# Designing a minibinder for a hexapeptide repeat-containing transferase from Sphingomonadaceae

Target sequence: MTGKVIVLGPVTIVPVGGGRRIRIGERTFINNDVRFASRGGVTIGRNVQIAARVSFETATHPLSFTQGCARPSVYAPIVVEDHAWIGAGAILLPGVKIGRGAVVAAGAVVHRDVAPMTVVGGVPARFLRDVRPPSANPVQTTGTCTASDEGKRG

Starting binder sequence: SDIIDKLSPEEKKLLEELKKRVKKDFGDAKSIMSEILDYMKNAYETSSSDTVYPEVILIDENGEATRFTFKIKKN

Predicted complex (target, then binder):
């Protein structure tokens, strides 16, 4: 974990020591009961909102099998770009990239990359709408947040 | 019901210290504190235990963690 981050407990990380495969950018907020199955690697950018009960699932198994053998484990990384908002109870599947400023609706199961500045939702997640770019402040052209405009997530 | 009203004087002091750290480290304390209070309220309301222990973990720019563990008794 790197930078200034807030994490609400509890958090589940599997396997033991899997925390070293997780990178989190500054000003990211992680709500309670988030799960990281992190063997494939999880990278979360800056200013990301991760709502309660989100699962990062970097492990899977092939659909095919060999008779008498357990299916082997396959891993692929999950990347969440800056300013993304991941809604409560969403499940991110192996290998997905959540684009900058994208929103994943609560309860969504994401199996494909999400384009920057879009909202997706559902099982499986599909495009719902575009996210409007943040308005520039004519007096200020910085990314500084004013406290009054952030709503609840979930 | 306001979760702050359920806190002991000791826990209220801990909450004020958390608020100061959030403001210092993140600059946007209002929306962050609202999320934290909602989490504490939900933990209080949904637990069957006599006491709940919501926890907030702040990780600083050096990667060092500070844990704020609240003890909230249900009556």

All structures and binding outcomes here come from computer prediction, not laboratory measurement.

## Step 1. What does E35N/I59M do to the starting binder?

The pair is predicted to destabilize the complex, so the start remains the working design. In the binder's third helix, N35 lies against target F29 as E35 did. In its first strand, M59 keeps the backbone hydrogen bond to target V5 but loses isoleucine's packing with M1 and V5. Flexible methionine may fit less snugly, though the two mutations cannot be separated.

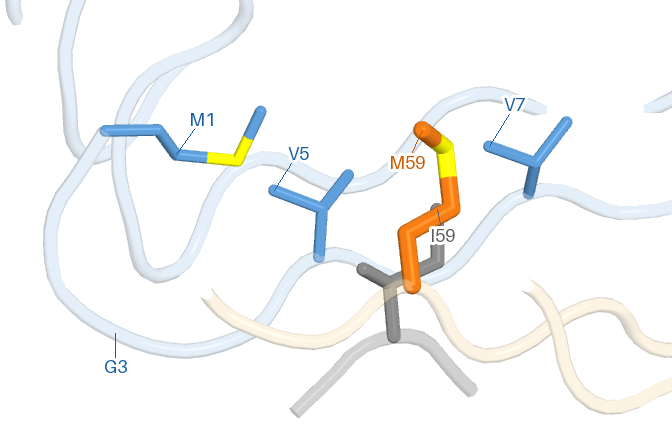
I59M beside target M1, G3, V5 and V7, with the old side chain gray, the new one orange and the target's residues blue. These views use one predicted model apiece and draw its polar contacts as dashes; a bond that most other predictions lack is treated as absent in the text.

## Step 2. How does D25S/D28N fare?

It is expected to hurt and is dropped. Binder D25, in the second helix, rests against target K4, while loop residue D28 only grazes target C145. The variant cannot be placed reliably, but removing negative charge near a lysine is a plausible cost.

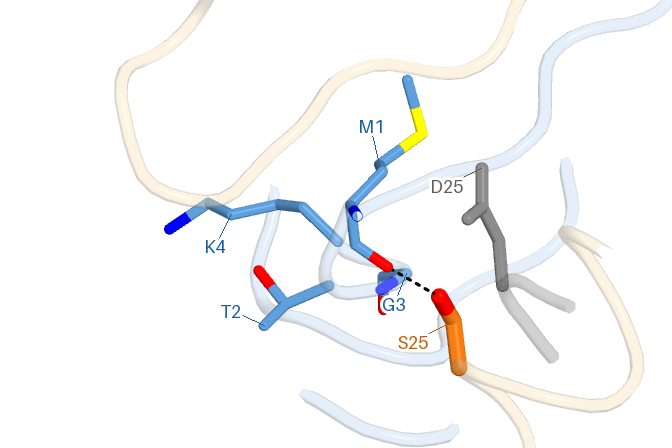
D25S near target M1, T2, G3 and K4.

## Step 3. What follows from D28E/Y39K?

A large destabilization is predicted, with no dependable binding arrangement. Binder Y39, in the third helix, covers target L8 and N32 and hydrogen-bonds to the G9 backbone. Lysine lacks its broad ring, which probably matters more than lengthening the peripheral D28.

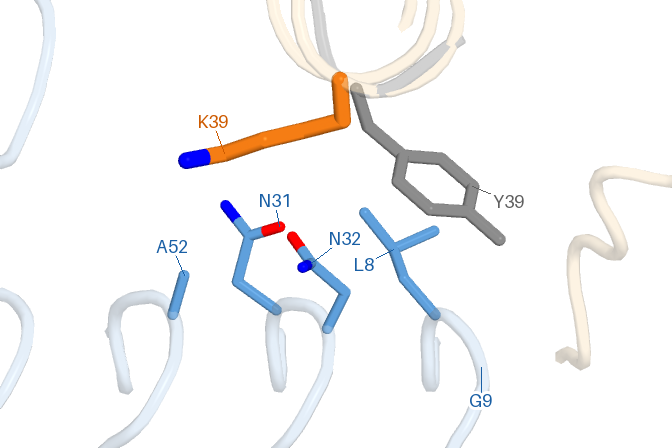
Y39K laid onto the earlier design's pose, with target L8, G9, N31 and N32.

## Step 4. What is the effect of K24E/I57K?

This pair is predicted to stabilize the complex, and the variant becomes the working design. In the binder's first strand, K57 preserves the backbone pairing and packing with target V7 and adds a hydrogen bond to the G9 backbone. Lysine's long carbon chain can cover a hydrophobic residue while its tip reaches a polar partner.

Binder V22 and I36 also settle against target I6 and L8, respectively. Position 24 has no lasting target contact in either form, but an indirect contribution remains possible.

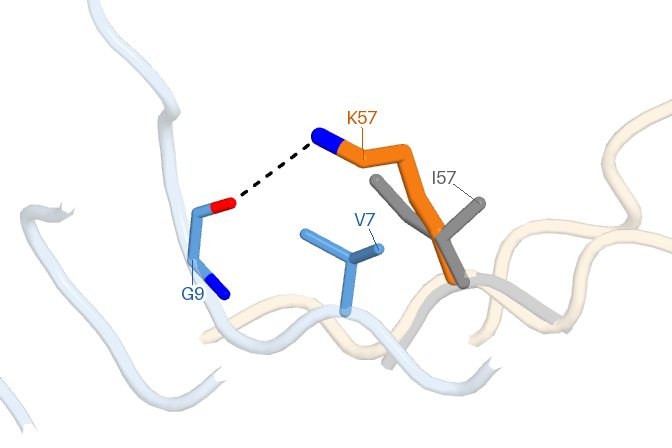
I57K beside target V7 and G9.

## Step 5. How does the complex respond to S31N/I59D?

The prediction is much worse, and the binder's placement becomes uncertain. Binder S31 has no steady partner, whereas I59 pairs with the backbone of target V5. Aspartate is a poor strand former and would bring charge to a hydrophobic spot, making it the likelier cause.

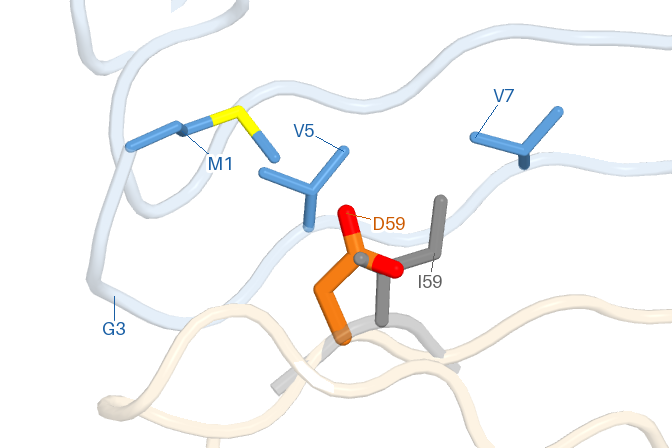
I59D near target M1, G3, V5 and V7.

## Step 6. What happens with I36W/I59F?

Together they are expected to hurt considerably. Binder W36 still meets target L8, and F59 gains packing with target M1, V5 and V7. However, binder Y39 loses its L8 contact and its hydrogen bond to G9, and K57 no longer lies against V7. The larger rings seem to gain local contact at their neighbors' expense.

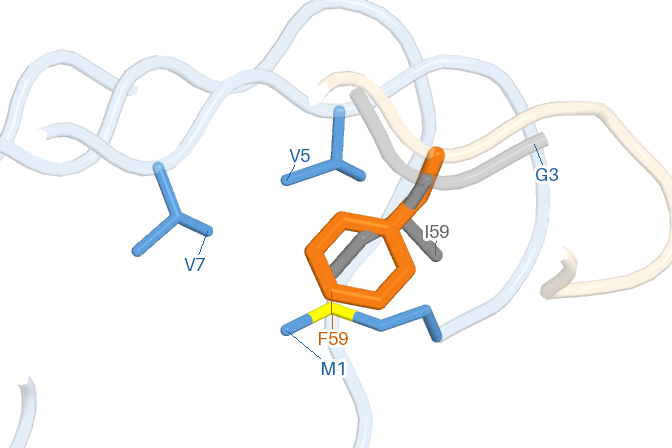
I59F with target M1, G3, V5 and V7.

## Step 7. Does D28E/E55K change the picture?

It is predicted to destabilize the complex and is set aside. Binder position 28 loses only a glancing contact with target S148, and strand position 55 keeps its backbone hydrogen bond to target G9 despite the reversed charge. These contacts do not explain the decline.

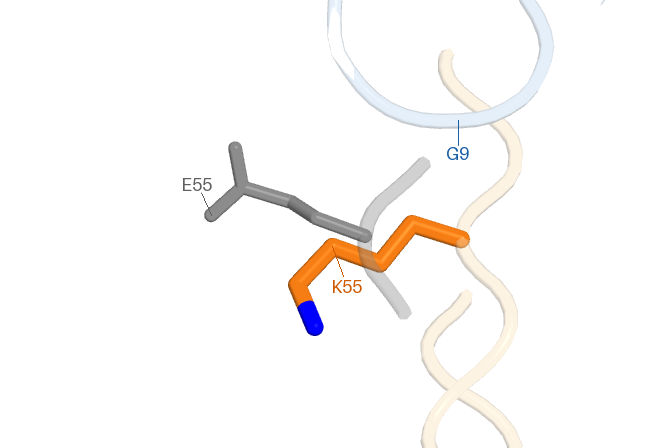
E55K beside target G9.

## Step 8. Where does L58R/I59V lead?

The pair is expected to help, and it joins K24E/I57K in the working design. Binder R58 lies against target I6 as leucine did, presumably through its carbon chain. V59 nestles against target V5 and now pairs with the backbones of both K4 and V5.

Binder D60 also gains a backbone hydrogen bond to K4, E61 packing with K4, and V56 packing with I6. The contacts of binder F26 with V5 and K57 with V7 disappear. Compact, strand-favoring valine may let the strands pair more fully, though R58 could share the credit.

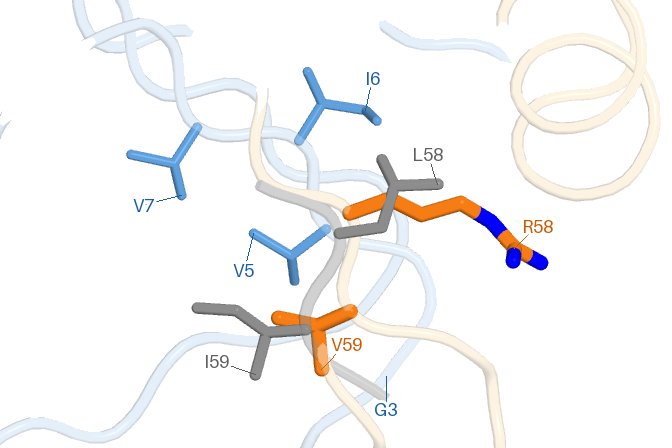
L58R and I59V along target G3, V5, I6 and V7.

## Step 9. What does Y39D/V56F bring?

It brings a large predicted destabilization and no reliable placement. Aspartate cannot reproduce binder Y39's coverage of target L8, G9 and N32. Phenylalanine may also crowd the spot where binder V56 meets target I6 and L8, so either could be responsible.

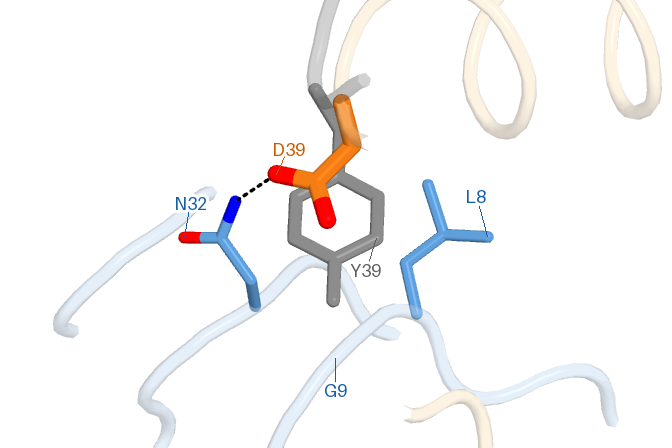
Y39D near target L8, G9 and N32.

## Step 10. How does E55Q/R58T compare?

It is expected to hurt badly. Binder Q55 retains the backbone bond to target G9, but T58 only brushes target V5 and I6. Binder V56 also loses I6, although F26 regains V5. Threonine may be too short to cover I6 as leucine and arginine do.

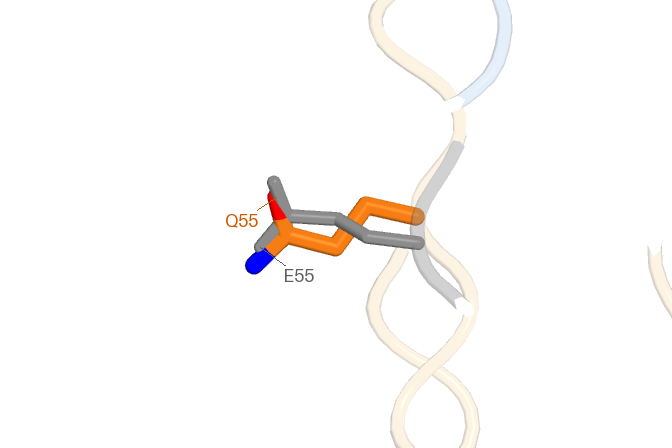
E55Q, with no target residue close enough to be drawn.

## Step 11. What comes of E35K/V56I?

Predicted stability is about unchanged, and the working design stays. Binder K35 still rests on target F29, trading glutamate's hydrogen bond to N31 for one to Q49. Binder I56 holds target L8 but loses I6. Both substitutions appear tolerable, unless their effects cancel.

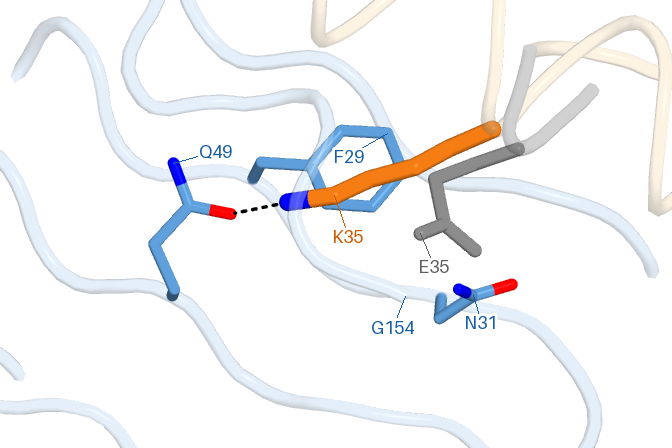
E35K with target F29, N31 and Q49.

## Step 12. What does the model make of F26L/V59N?

It predicts a strong destabilization and cannot settle on an arrangement. Binder F26, in the second helix, spans target K4, I6, R27 and T28, a patch that leucine may underfill. Asparagine meanwhile puts a polar group where binder V59 meets target V5.

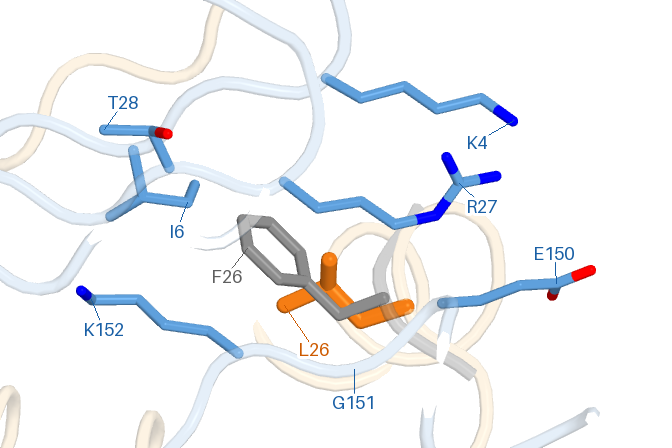
F26L laid onto the earlier design's pose, with target K4, I6, R27 and T28.

## Step 13. What results from D25T/G63E?

The pair is expected to hurt greatly, leaving the placement unresolved. Binder D25 lies against target K4 and hydrogen-bonds through its backbone to R27. Threonine removes the charge, as serine did in step 2. G63, in the binder's second strand, has no steady target contact, but replacing glycine could strain the fold.

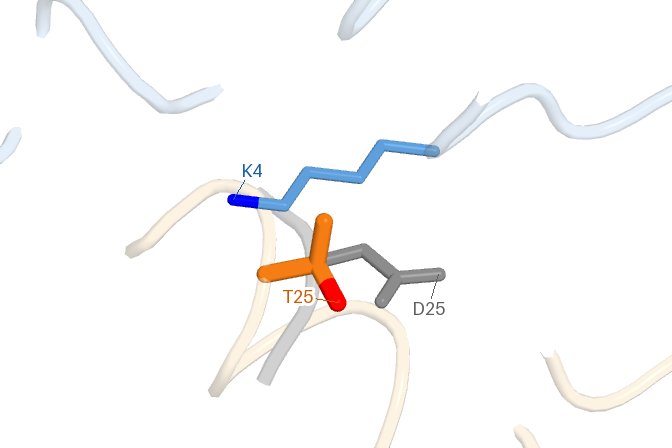
D25T laid onto the earlier design's pose, beside target K4.

## Step 14. How does I36V/E61F play out?

The complex is predicted to be far less stable. The shorter binder V36 scarcely reaches target L8, and F61 merely skims target T2, G3 and K4, where the loop glutamate rested against K4. Binder K57 regains V7, but V56 loses I6 and D60 loses its backbone bond to K4. Both the hydrophobic packing and the strand's end appear to loosen.

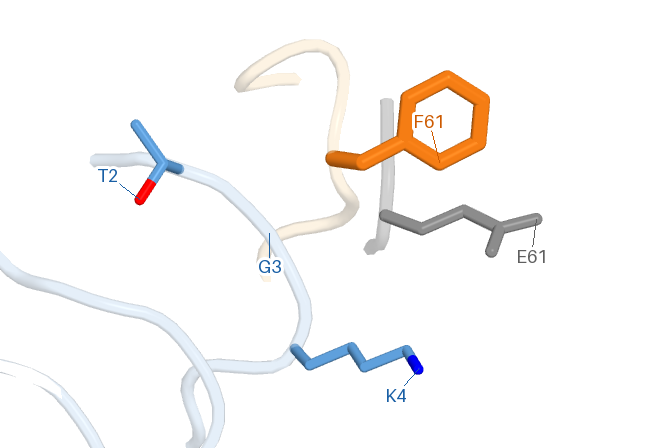
E61F near target T2, G3 and K4.

## Step 15. What about V56Q/E61F?

This too is expected to hurt severely, and no trustworthy arrangement emerges. Glutamine places a polar amide where binder V56 contacts target I6 and L8. E61F again removes an acid beside target K4, but it is paired in both steps, so its own cost is unknown.

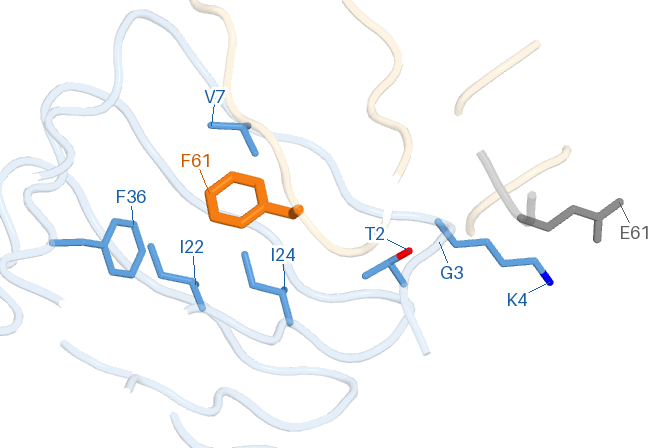
E61F laid onto the earlier design's pose, with target residues including T2, G3, K4 and V7.

## Step 16. What does G27P/D60E change?

A large loss of stability is predicted. Binder loop residue P27 gains contact with target R27, and K57 with V7, but E60 gives up the backbone bond to target K4. Binder V22 and V56 lose I6, E61 loses K4, and R58 sits near K4's like charge. Rigid proline or the longer acid may shift the fit.

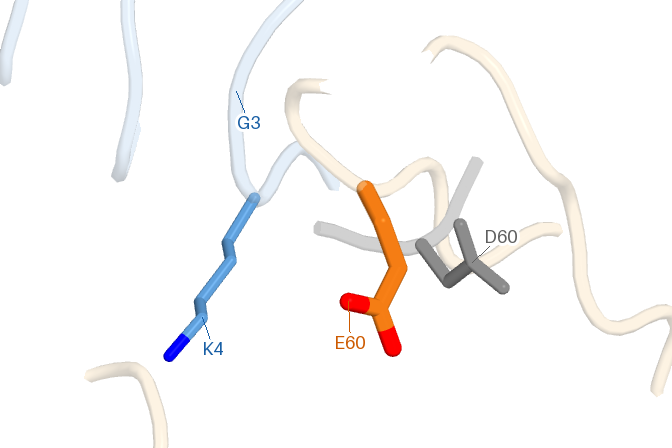
D60E near target G3 and K4.

## Step 17. How is V22Y/F26N received?

It is predicted to destabilize the complex greatly, and the binder's position is uncertain. V22 and F26, in the binder's second helix, both cover target I6. Tyrosine may be too bulky for the first position, and asparagine too small and polar for the second.

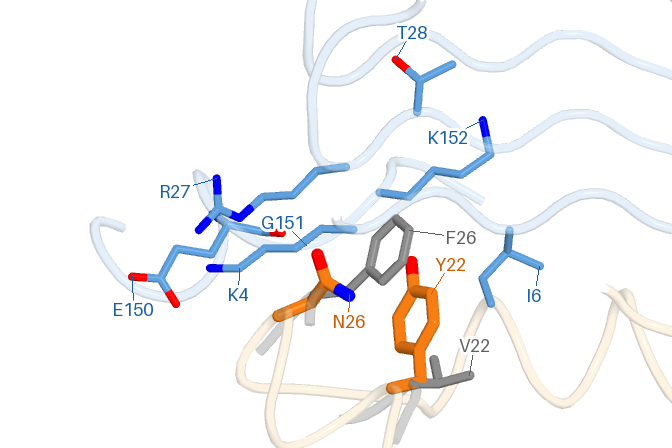
V22Y and F26N laid onto the earlier design's pose, with target K4, I6, R27 and T28.

## Step 18. What is the outcome of F26E/S31N?

The pair is expected to hurt substantially. Binder E26 makes only fleeting contact with target M1 and R27, while position 31 still has no steady partner. The binder shifts: K57 regains target V7, but V56 loses I6, and D60 and E61 lose K4. An acid seems a poor substitute for the ring, even beside basic target residues.

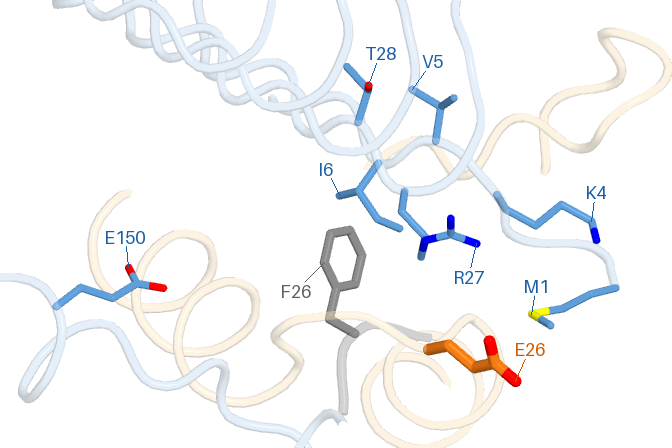
F26E with target M1, K4, I6, R27 and T28.

## Step 19. Where does R58I/D60V leave the design?

It is predicted to destabilize the complex markedly, with no reliable placement, and is dropped. Binder R58 covers target I6 and D60 pairs with the K4 backbone. Isoleucine, branched near the backbone like threonine, may fit position 58 poorly, while valine removes an acid near target K4.

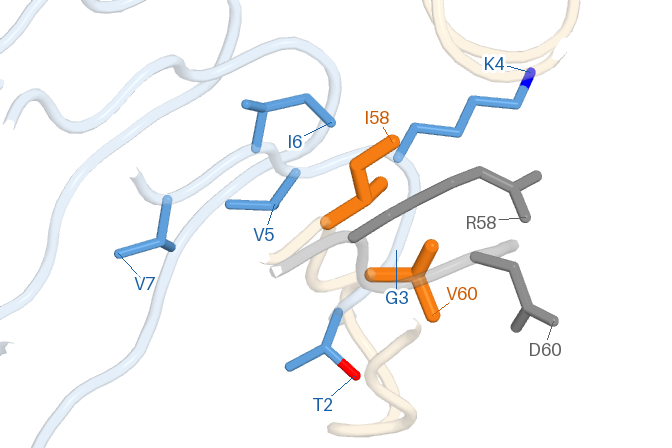
R58I and D60V laid onto the earlier design's pose, along target residues T2 to V7.

## What does this target want from a binder?

The best design comes from step 8 and carries K24E/I57K/L58R/I59V. It is predicted to form a far more stable complex than the start, with a confidently modelled interface.

Final binder sequence: SDIIDKLSPEEKKLLEELKKRVKEDFGDAKSIMSEILDYMKNAYETSSSDTVYPEVKRVDENGEATRFTFKIKKN

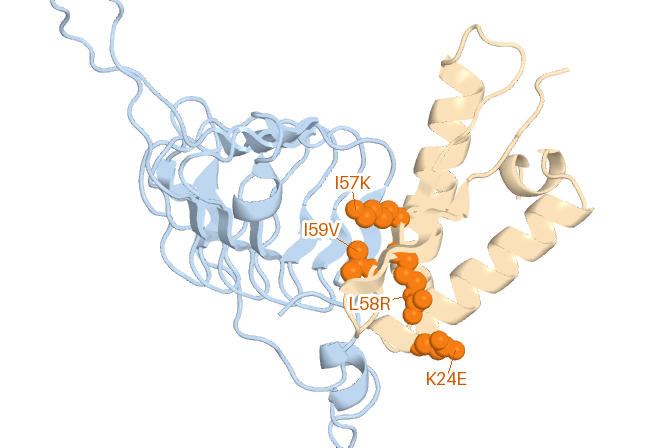
The whole final complex, with the target pale blue, the binder pale orange and the side chains that differ from the start as orange spheres.

Because mutations come in pairs, preferences at single positions are inferences. The predictions favor a binder strand, positions 55 to 60, whose backbone pairs with target K4, V5, V7 and G9. It suits valine or isoleucine at 56, long side chains such as lysine at 57 and arginine at 58, and compact valine at 59.

The binder's helices supply hydrophobic cover: V22 and F26 over target I6, I32 over F29, and I36 and Y39 over L8, with Y39 also bonding to the G9 backbone. Position 35 appears to accept a long side chain of either charge. Around target K4, the predictions favor keeping binder D25, D60 and E61.

They disfavor replacing the rings at 26 and 39, adding bulky aromatics at 22, 36, 56 or 59, and putting polar groups at 56 or 59. Above all, they disfavor gaining a local contact at the cost of the strand pairing or the packing around it.